Substitutions in an antibody against a bacterial DUF503 protein

The surface this antibody Fv covers on its target, a bacterial DUF503 domain-containing protein, spans strands that mix hydrophobic and charged side chains, one side of a helix, and a short loop. All structures and binding effects described here are computed, and none has been tested by experiment.

Target sequence: MIIGLRTVELFIPHAQSLKEKRQVLRRIKDRVKSKLNVSYSEIDHQDKWQRSCLGFVTIANRRVDIDRRLDSIIRIIEADDRVVVVEMEQEYL

Starting antibody: VH: QVQLKESGPGLVAPSQSLSITCTVSGFSVTTNILSWIRQPPGKGLEWLGVIWFSGKTYYNSAFLSRLSISKDNSKSQVFLKMNSLQTDDTAIYYCVRTSEKKGPVWGAGTTVTVSS VL: DVLMTQTPLSLPVSLGDQASISCRSSQSLDYPDGPTLLEWYLQKPGQSPQLLIYKVSNRYSGVPDRFSGSGSGTDFTLKINRVEAEDLGLYYCFQHNFYPSTFGGGTKLEIK

The predicted pose of the binder on its target:
Amino acid sequence: MIIGLRTVELFIPHAQSLKEKRQVLRRIKDRVKSKLNVSYSEIDHQDKWQRSCLGFVTIANRRVDIDRRLDSIIRIIEADDRVVVVEMEQEYL
Amino acid sequence: QVQLKESGPGLVAPSQSLSITCTVSGFSVTTNILSWIRQPPGKGLEWLGVIWFSGKTYYNSAFLSRLSISKDNSKSQVFLKMNSLQTDDTAIYYCVRTSEKKGPVWGAGTTVTVSS
Amino acid sequence: DVLMTQTPLSLPVSLGDQASISCRSSQSLDYPDGPTLLEWYLQKPGQSPQLLIYKVSNRYSGVPDRFSGSGSGTDFTLKINRVEAEDLGLYYCFQHNFYPSTFGGGTKLEIK
Repeated sequence: MIIGLRTVELFIPHAQSLKEKRQVLRRIKDRVKSKLNVSYSEIDHQDKWQRSCLGFVTIANRRVDIDRRLDSIIRIIEADDRVVVVEMEQEYL
Repeated sequence: QVQLKESGPGLVAPSQSLSITCTVSGFSVTTNILSWIRQPPGKGLEWLGVIWFSGKTYYNSAFLSRLSISKDNSKSQVFLKMNSLQTDDTAIYYCVRTSEKKGPVWGAGTTVTVSS
Repeated sequence: DVLMTQTPLSLPVSLGDQASISCRSSQSLDYPDGPTLLEWYLQKPGQSPQLLIYKVSNRYSGVPDRFSGSGSGTDFTLKINRVEAEDLGLYYCFQHNFYPSTFGGGTKLEIK
């Protein structure tokens, strides 16, 4: 059993309020949830309009399955023109 | 341990193309940003371009369409290709892991000489 | 493009002196809700550049505490409290808040 953690730093250049940021993040979270078996949360920058750090976690028996699943998150996020990924980290537990 | 190692042709004739491979270990090219920087002999450092997580690239405008950066995630490699070399493209070429949160990590560099 | 101007171009010192190198950007490197990505490098003769400072003021691992970085907006400074022989060489500032990312022209720290 392996736990995979991916952290993703986002820049949201056009958000002018926390409400606008939350709308962008909700759309991303909904798309990730509809396509991938992962648990997720905003883990930093909750008080920033134009920044967010999202944490994604999943569990599998093989590292390759974790990698494939978590790598799909990049494609989902970058399909949204309203966000830019500025930093990313991965850890296995 | 994070490492980057550049491998290039050494000597190239003018008007030919340059291909350099950066092989990385200790981190994934799918979760990191890689850039290329060069230093001509006796001159300062020159940023060439960058490749992001999804493969999106940004280039120094001085190199217009003759520069391309790509990567192969399965081989842990990032590639620099530069066409139409001239003698002033002689330099040490570096690949660099770029980060907003962490200090960057540089390769040792590979020397490319453009001469007939 | 963001132009990075370093001063002085040459800085002669005696060992033990305090040294100060300035880097000025042609536009603000202040970044809404994000860090200023300003770095300082030392390049000794025949060697690759080595990172000293990142994000304006963070010393890289293994860098002595006699090195410090500061600044904001368009004005940035690297200070060396007591210059030692191994500190001699070329110093570069570098910004990567904006593409193309750009280096300063360099400052040579040398014995007077």

Antibody residues carry H: for the heavy chain or L: for the light chain, and residues without a prefix belong to the target. Numbering is sequential along each chain.

What happens in trial 1, with S to R at position H:99 and Y to W at position L:31? The serine, in CDR-H3, hydrogen-bonds to E87, and the tyrosine, in CDR-L1, rests against F11.

Prediction: The variant ranks far worse than the starting design, which is kept. Its placement on the target is too uncertain to read new contacts. Both side chains grow, so crowding is a possible cause.

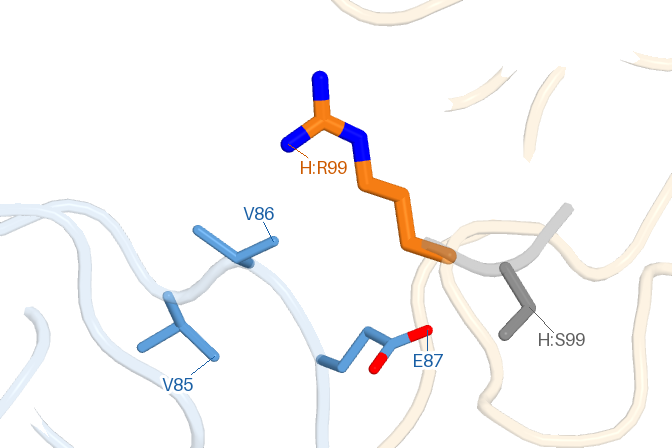
S to R at position H:99 near V85, V86 and E87, with the old side chain gray, the new one orange and target residues blue. In every panel, a dashed line is a polar contact in that particular model; some don't hold up in repeat predictions, and the text doesn't count them.

How does trial 2 fare, with T to Y at position H:30, S to D at position H:99 and P to I at position L:32? H:T30 grazes D71 and M88, H:S99 bonds to E87, and L:P32 brushes F11 and Q50.

Prediction: These substitutions are expected to hurt badly, and no reliable binding arrangement emerges. An aspartate beside the acidic E87 could be repelled, although the other changes may share the blame.

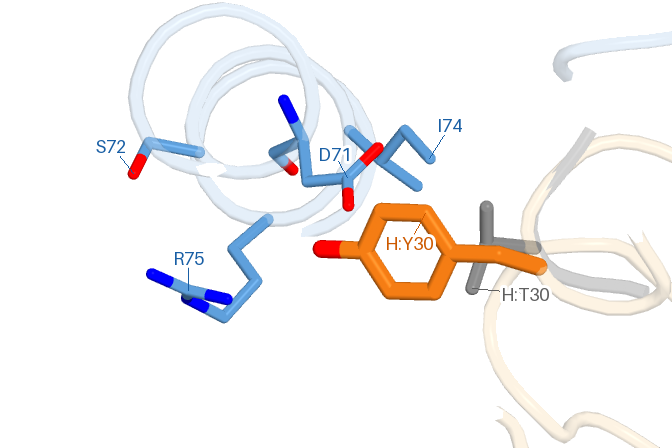
T to Y at position H:30, overlaid on the earlier design's pose near D71, S72, I74 and R75.

What if trial 3 makes T to I at position H:30, S to K at position H:99 and G to D at position L:34? The threonine lightly contacts D71 and M88, the serine bonds to E87, and the glycine just reaches R51.

Prediction: The design comes out behind the start, with its contacts unresolved. Lysine complements E87 in charge, but its length may suit this spot less well than a compact serine.

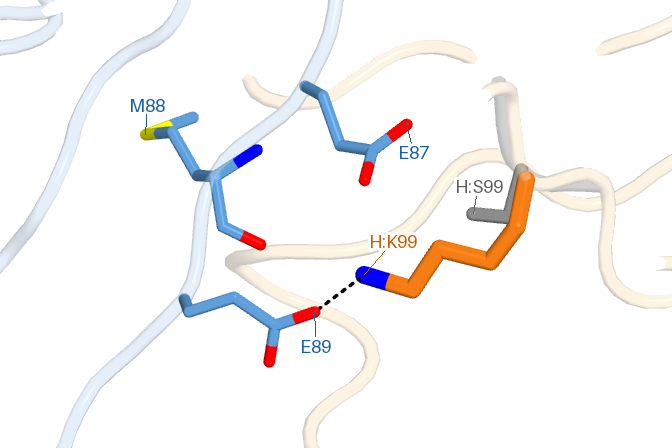
S to K at position H:99, beside E87, M88 and E89.

What follows in trial 4 from T to Y at position H:31, F to L at position H:53 and E to D at position H:100? H:T31 touches M88, and H:F53, in CDR-H2, lies along V85 through M88. H:E100 forms a salt bridge with R51, touches V86 and bonds to E87 through its backbone, while sitting near the like-charged E9.

Prediction: This is expected to be a much weaker binder, and it has no dependable pose. Leucine may cover the strand less fully than a flat ring, and the shorter aspartate may struggle to reach R51.

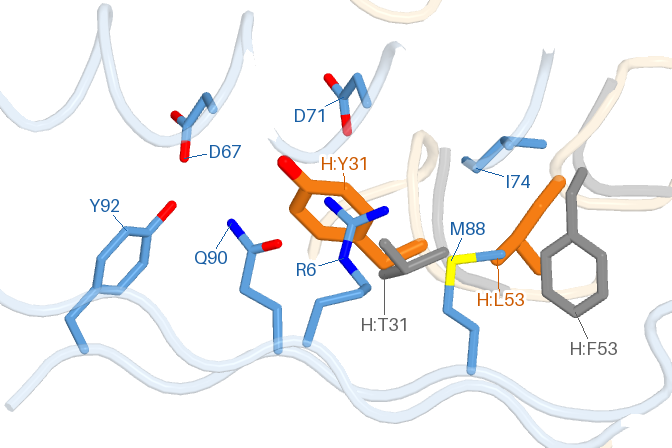
F to L at position H:53 and T to Y at position H:31, overlaid on the earlier pose near R6, D71, I74, M88 and Q90.

Where does trial 5 land, with F to Y at position H:53 and D to Y at position L:33? The phenylalanine covers V85 through M88. The aspartate sits against K48, Q50 and R51 and hydrogen-bonds to the backbone of W49 and Q50.

Prediction: It falls far behind the start. The new geometry is uncertain, but a bulky tyrosine probably cannot reproduce the way a small carboxylate accepts hydrogen bonds from a loop backbone.

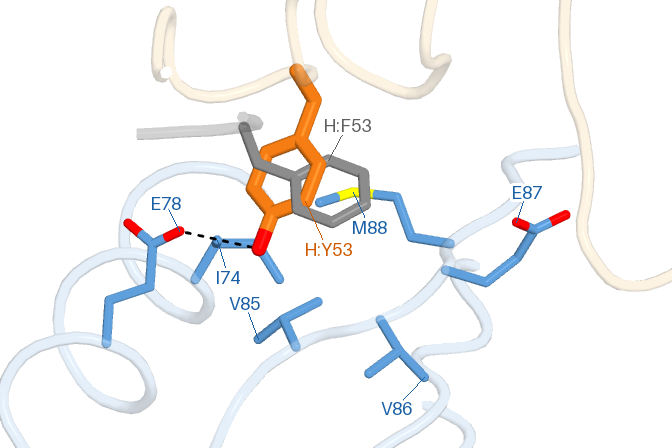
F to Y at position H:53, with I74, E78 and V85 through M88.

What about trial 6, pairing F to Y at position H:53 with P to D at position L:35? The phenylalanine lies on the strand, while the proline has only a glancing contact with R51.

Prediction: The pair ranks worse and cannot be placed reliably. The added hydroxyl may be awkward to bury, or losing proline may loosen CDR-L1.

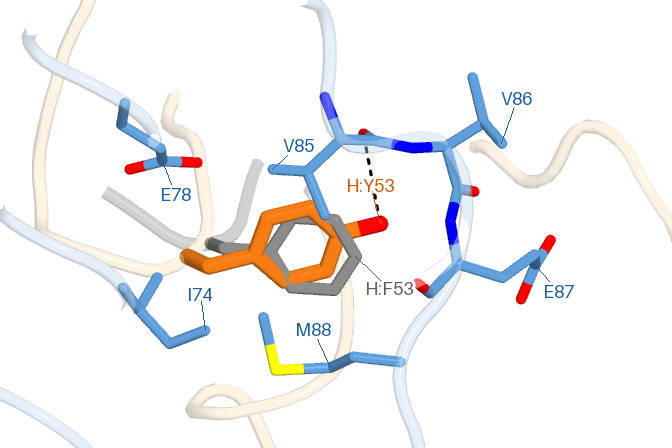
F to Y at position H:53, facing I74, E78 and the strand from V85 to M88.

What is the effect in trial 7 of F to A at position H:53, S to F at position H:99 and E to F at position H:100? Together the original residues cover V85 through M88, hydrogen-bond to E87 and pair with R51.

Prediction: The combination is expected to hurt greatly. No trustworthy pose shows why, but alanine gives up most of a packing surface, and phenylalanine side chains can supply neither the hydrogen bond nor the salt bridge.

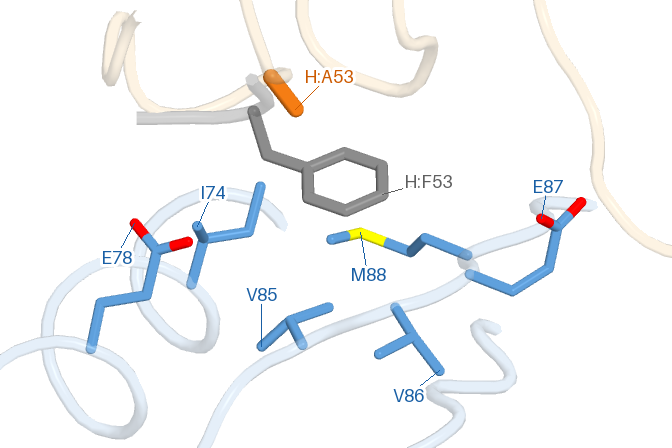
F to A at position H:53, overlaid on the earlier pose beside I74, E78 and V85 through M88.

How does trial 8 turn out, with F to Y at position H:53, S to T at position H:99 and Y to F at position L:31? The existing residues contact V85 through M88, E87 and F11, respectively.

Prediction: Although each substitution is conservative, the variant ranks far worse, and the start remains the best design so far. Its contacts are uncertain. The strand-facing positions may have little room for even an extra hydroxyl or methyl group.

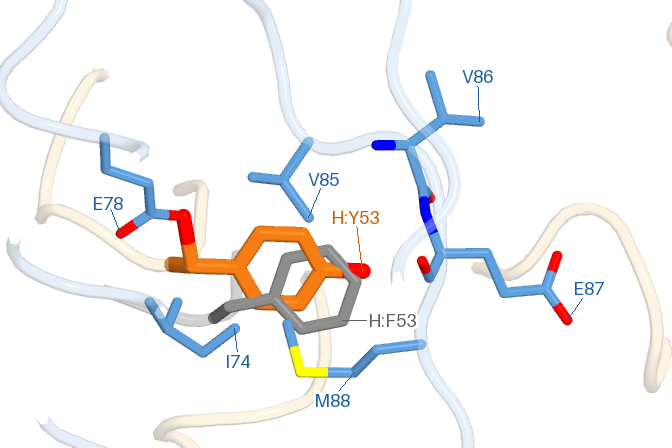
F to Y at position H:53, shown with I74, E78 and V85 through M88.

What comes of trial 9, with K to R at position H:101 and Y to Q at position L:31? The lysine forms a salt bridge with E9 and leans on E87, and the tyrosine meets F11.

Prediction: This design comes out ahead, and both substitutions are carried forward. H:R101 keeps the lysine's contacts, while L:Q31 leaves F11 and only brushes R51. Arginine's broad charged group may suit the acidic patch, but the contacts do not clearly explain the gain.

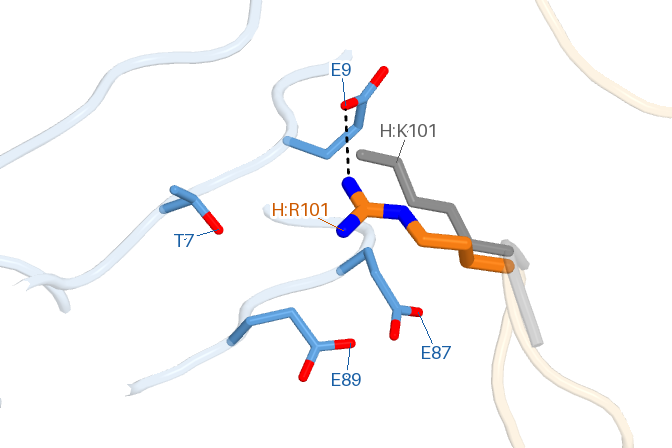
K to R at position H:101, near T7, E9, E87 and E89.

What does T to L at position H:31 do on its own in trial 10? This CDR-H1 threonine rests on M88.

Prediction: The substitution is expected to help, and it joins the best design so far. Leucine keeps M88 and also reaches R6 and Q90. Its longer nonpolar side chain probably covers more of the strand surface, including the carbon-rich stems of these polar residues.

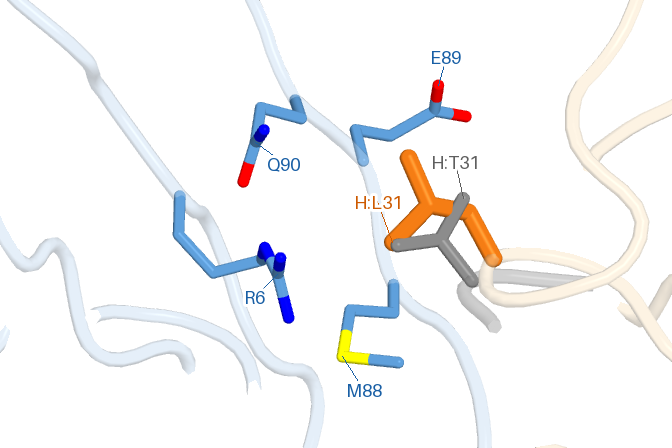
T to L at position H:31, with R6, M88, E89 and Q90.

How does trial 11 compare, with Q to Y at position L:31, G to A at position L:34 and Y to I at position L:99? In the current model the glutamine hydrogen-bonds to R51, the glycine grazes R51, and the CDR-L3 tyrosine has no lasting target contact.

Prediction: The result is expected to be a stronger binder, and all three substitutions stay. The restored L:Y31 and the new L:A34 both lie against F11, plausibly forming a small hydrophobic cluster. Elsewhere, H:S54 gains contact with I74 and R75 and a backbone hydrogen bond to E78, while H:W52 loses its packing with V86 and L:D33 with R51. The benefit may therefore involve a shift of the whole interface.

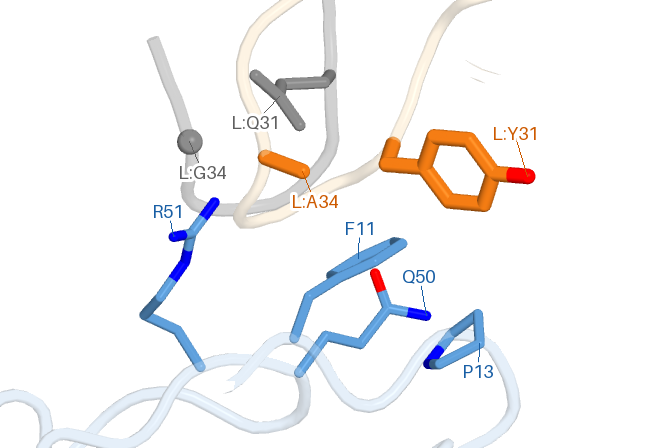
Q to Y at position L:31 and G to A at position L:34, near F11, P13, Q50 and R51.

What happens when trial 12 makes T to L at position H:98, N to S at position L:97 and F to H at position L:98? None of these CDR3 residues touches the target consistently.

Prediction: The ranking is about level, and the substitutions are not kept. The new residues also make no steady contact, which may explain the indifference. H:L31 loses its contact with R6.

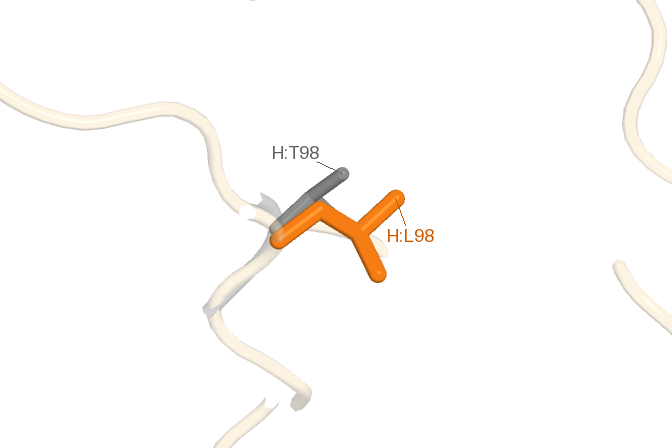
T to L at position H:98, with no target residue near enough to draw.

Where does trial 13 stand, with I to L at position H:33, S to N at position H:54 and K to R at position H:56? H:I33 skims V85 and V86. H:S54 nestles against I74, R75 and E78 and hydrogen-bonds to E78, while H:K56 bonds to the E78 backbone and forms a salt bridge with D81.

Prediction: It comes out far behind the best design so far. H:L33 and H:R56 lack steady target contacts, and H:N54 holds E78 but loses I74 and R75. H:W52 gains a hydrogen bond to E78, yet CDR-L1 loses some packing with Q50 and F11. A poorer fit at the helix, including the lost salt bridge, may unsettle the wider interface.

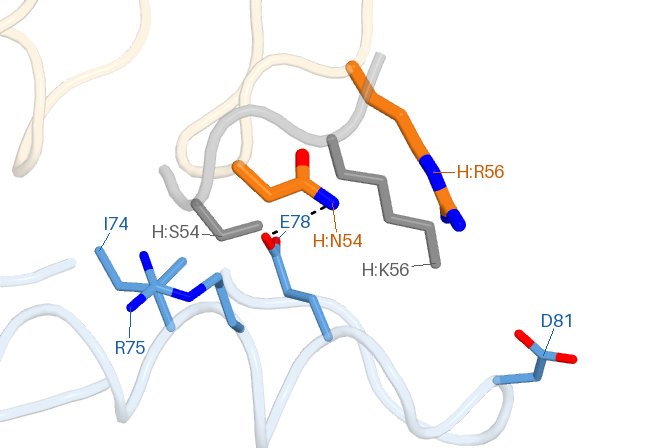
S to N at position H:54 and K to R at position H:56, beside I74, R75, E78 and D81.

What results in trial 14 from Y to D at position H:58, P to N at position L:32 and F to H at position L:98? Only the proline has a steady target contact, against Q50.

Prediction: The variant ranks better and becomes the best design so far. L:N32 merely brushes Q50, H:D58 and L:H98 make no consistent contact, and H:L31 loses R6. These contacts do not account for the improvement, and no single substitution can take the credit.

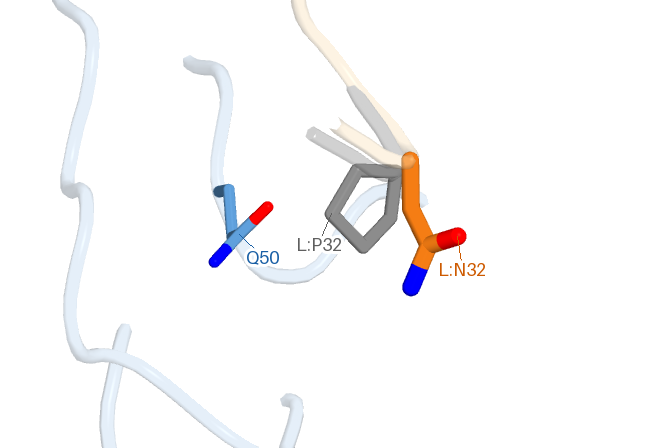
P to N at position L:32, next to Q50.

How does trial 15 go, with G to L at position H:55, E to L at position H:100 and D to R at position L:33? The glycine grazes E78, and the glutamate engages R51, V86 and E87. The aspartate touches K48 and Q50 and bonds to the backbone of W49 and Q50.

Prediction: A much weaker binder is expected. H:L55 has no steady contact, H:L100 keeps only V86, and L:R33 keeps only K48. H:S99 and H:R101 lose hydrogen bonds to E87, and H:R101 pairs with E9 but sits near the like-charged R51. Removing two acidic groups from beside this basic loop probably costs both charge pairing and hydrogen bonding.

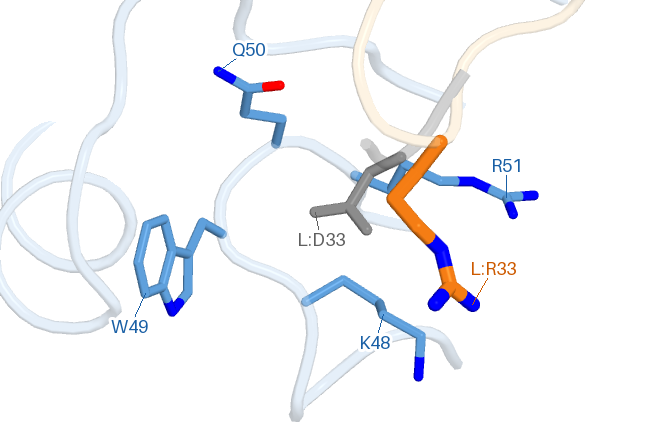
D to R at position L:33, with K48, W49, Q50 and R51.

What about trial 16, with W to R at position H:52, S to N at position H:54 and S to K at position H:99? The tryptophan rests on V84, H:S54 meets I74, R75 and E78, and H:S99 bonds to E87.

Prediction: The set ranks far worse and is dropped. H:K99 touches E87, bonds to the M88 backbone and forms a salt bridge with E89, but H:R101 trades E89 for E9. H:R52 has no steady contact, H:N54 loses I74 and R75, and H:F53 loses E78. The losses in CDR-H2 seem to outweigh the lysine's new interactions.

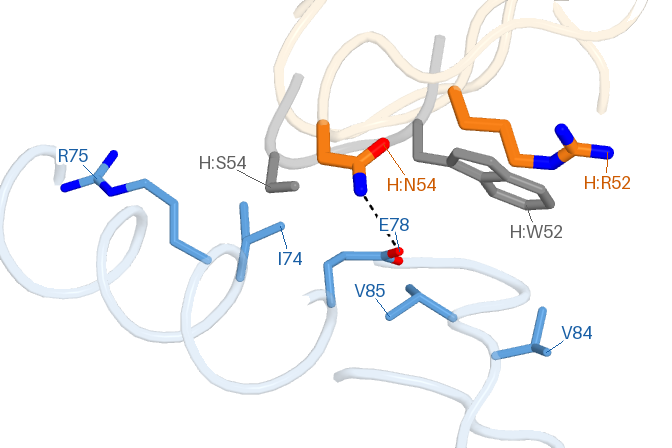
S to N at position H:54 and W to R at position H:52, near I74, R75, E78, V84 and V85.

The best design overall comes from trial 14. It ranks far better than the start, has a confidently modeled interface, and differs by H:L31, H:D58, H:R101, L:N32, L:A34, L:H98 and L:I99.

Final antibody: VH: QVQLKESGPGLVAPSQSLSITCTVSGFSVTLNILSWIRQPPGKGLEWLGVIWFSGKTDYNSAFLSRLSISKDNSKSQVFLKMNSLQTDDTAIYYCVRTSERKGPVWGAGTTVTVSS VL: DVLMTQTPLSLPVSLGDQASISCRSSQSLDYNDAPTLLEWYLQKPGQSPQLLIYKVSNRYSGVPDRFSGSGSGTDFTLKINRVEAEDLGLYYCFQHNHIPSTFGGGTKLEIK

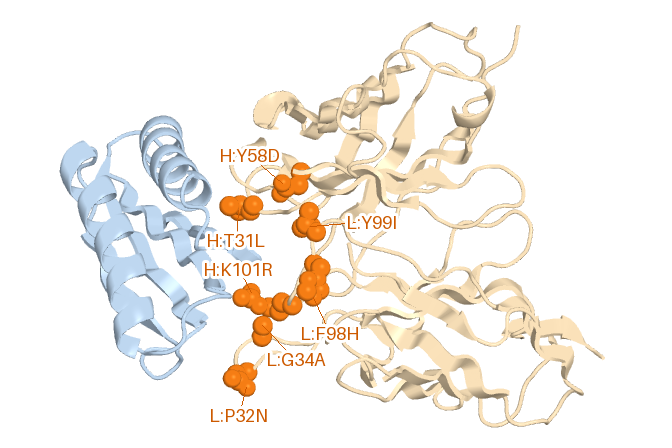
The final complex, with the target pale blue, the antibody pale orange and side chains that differ from the start as orange spheres.

What does this target want from a binder? The predictions favor hydrophobic cover for its strands: H:W52 on V84, H:F53 along V85 through M88, L:Y31 and L:A34 on F11, and H:L31 on M88 and Q90. That leucine is the only substitution whose benefit is isolated. They also favor small hydroxyl side chains at H:54 and H:99, facing E78 and E87, glutamate at H:100 for R51, arginine at H:101 near E87 and E89, and aspartate at L:33 for the loop backbone.

The predictions argue against enlarging those serines, replacing the CDR-H2 aromatics at H:52 and H:53, or removing the acids that face the basic loop, though each warning rests on substitutions made in combination.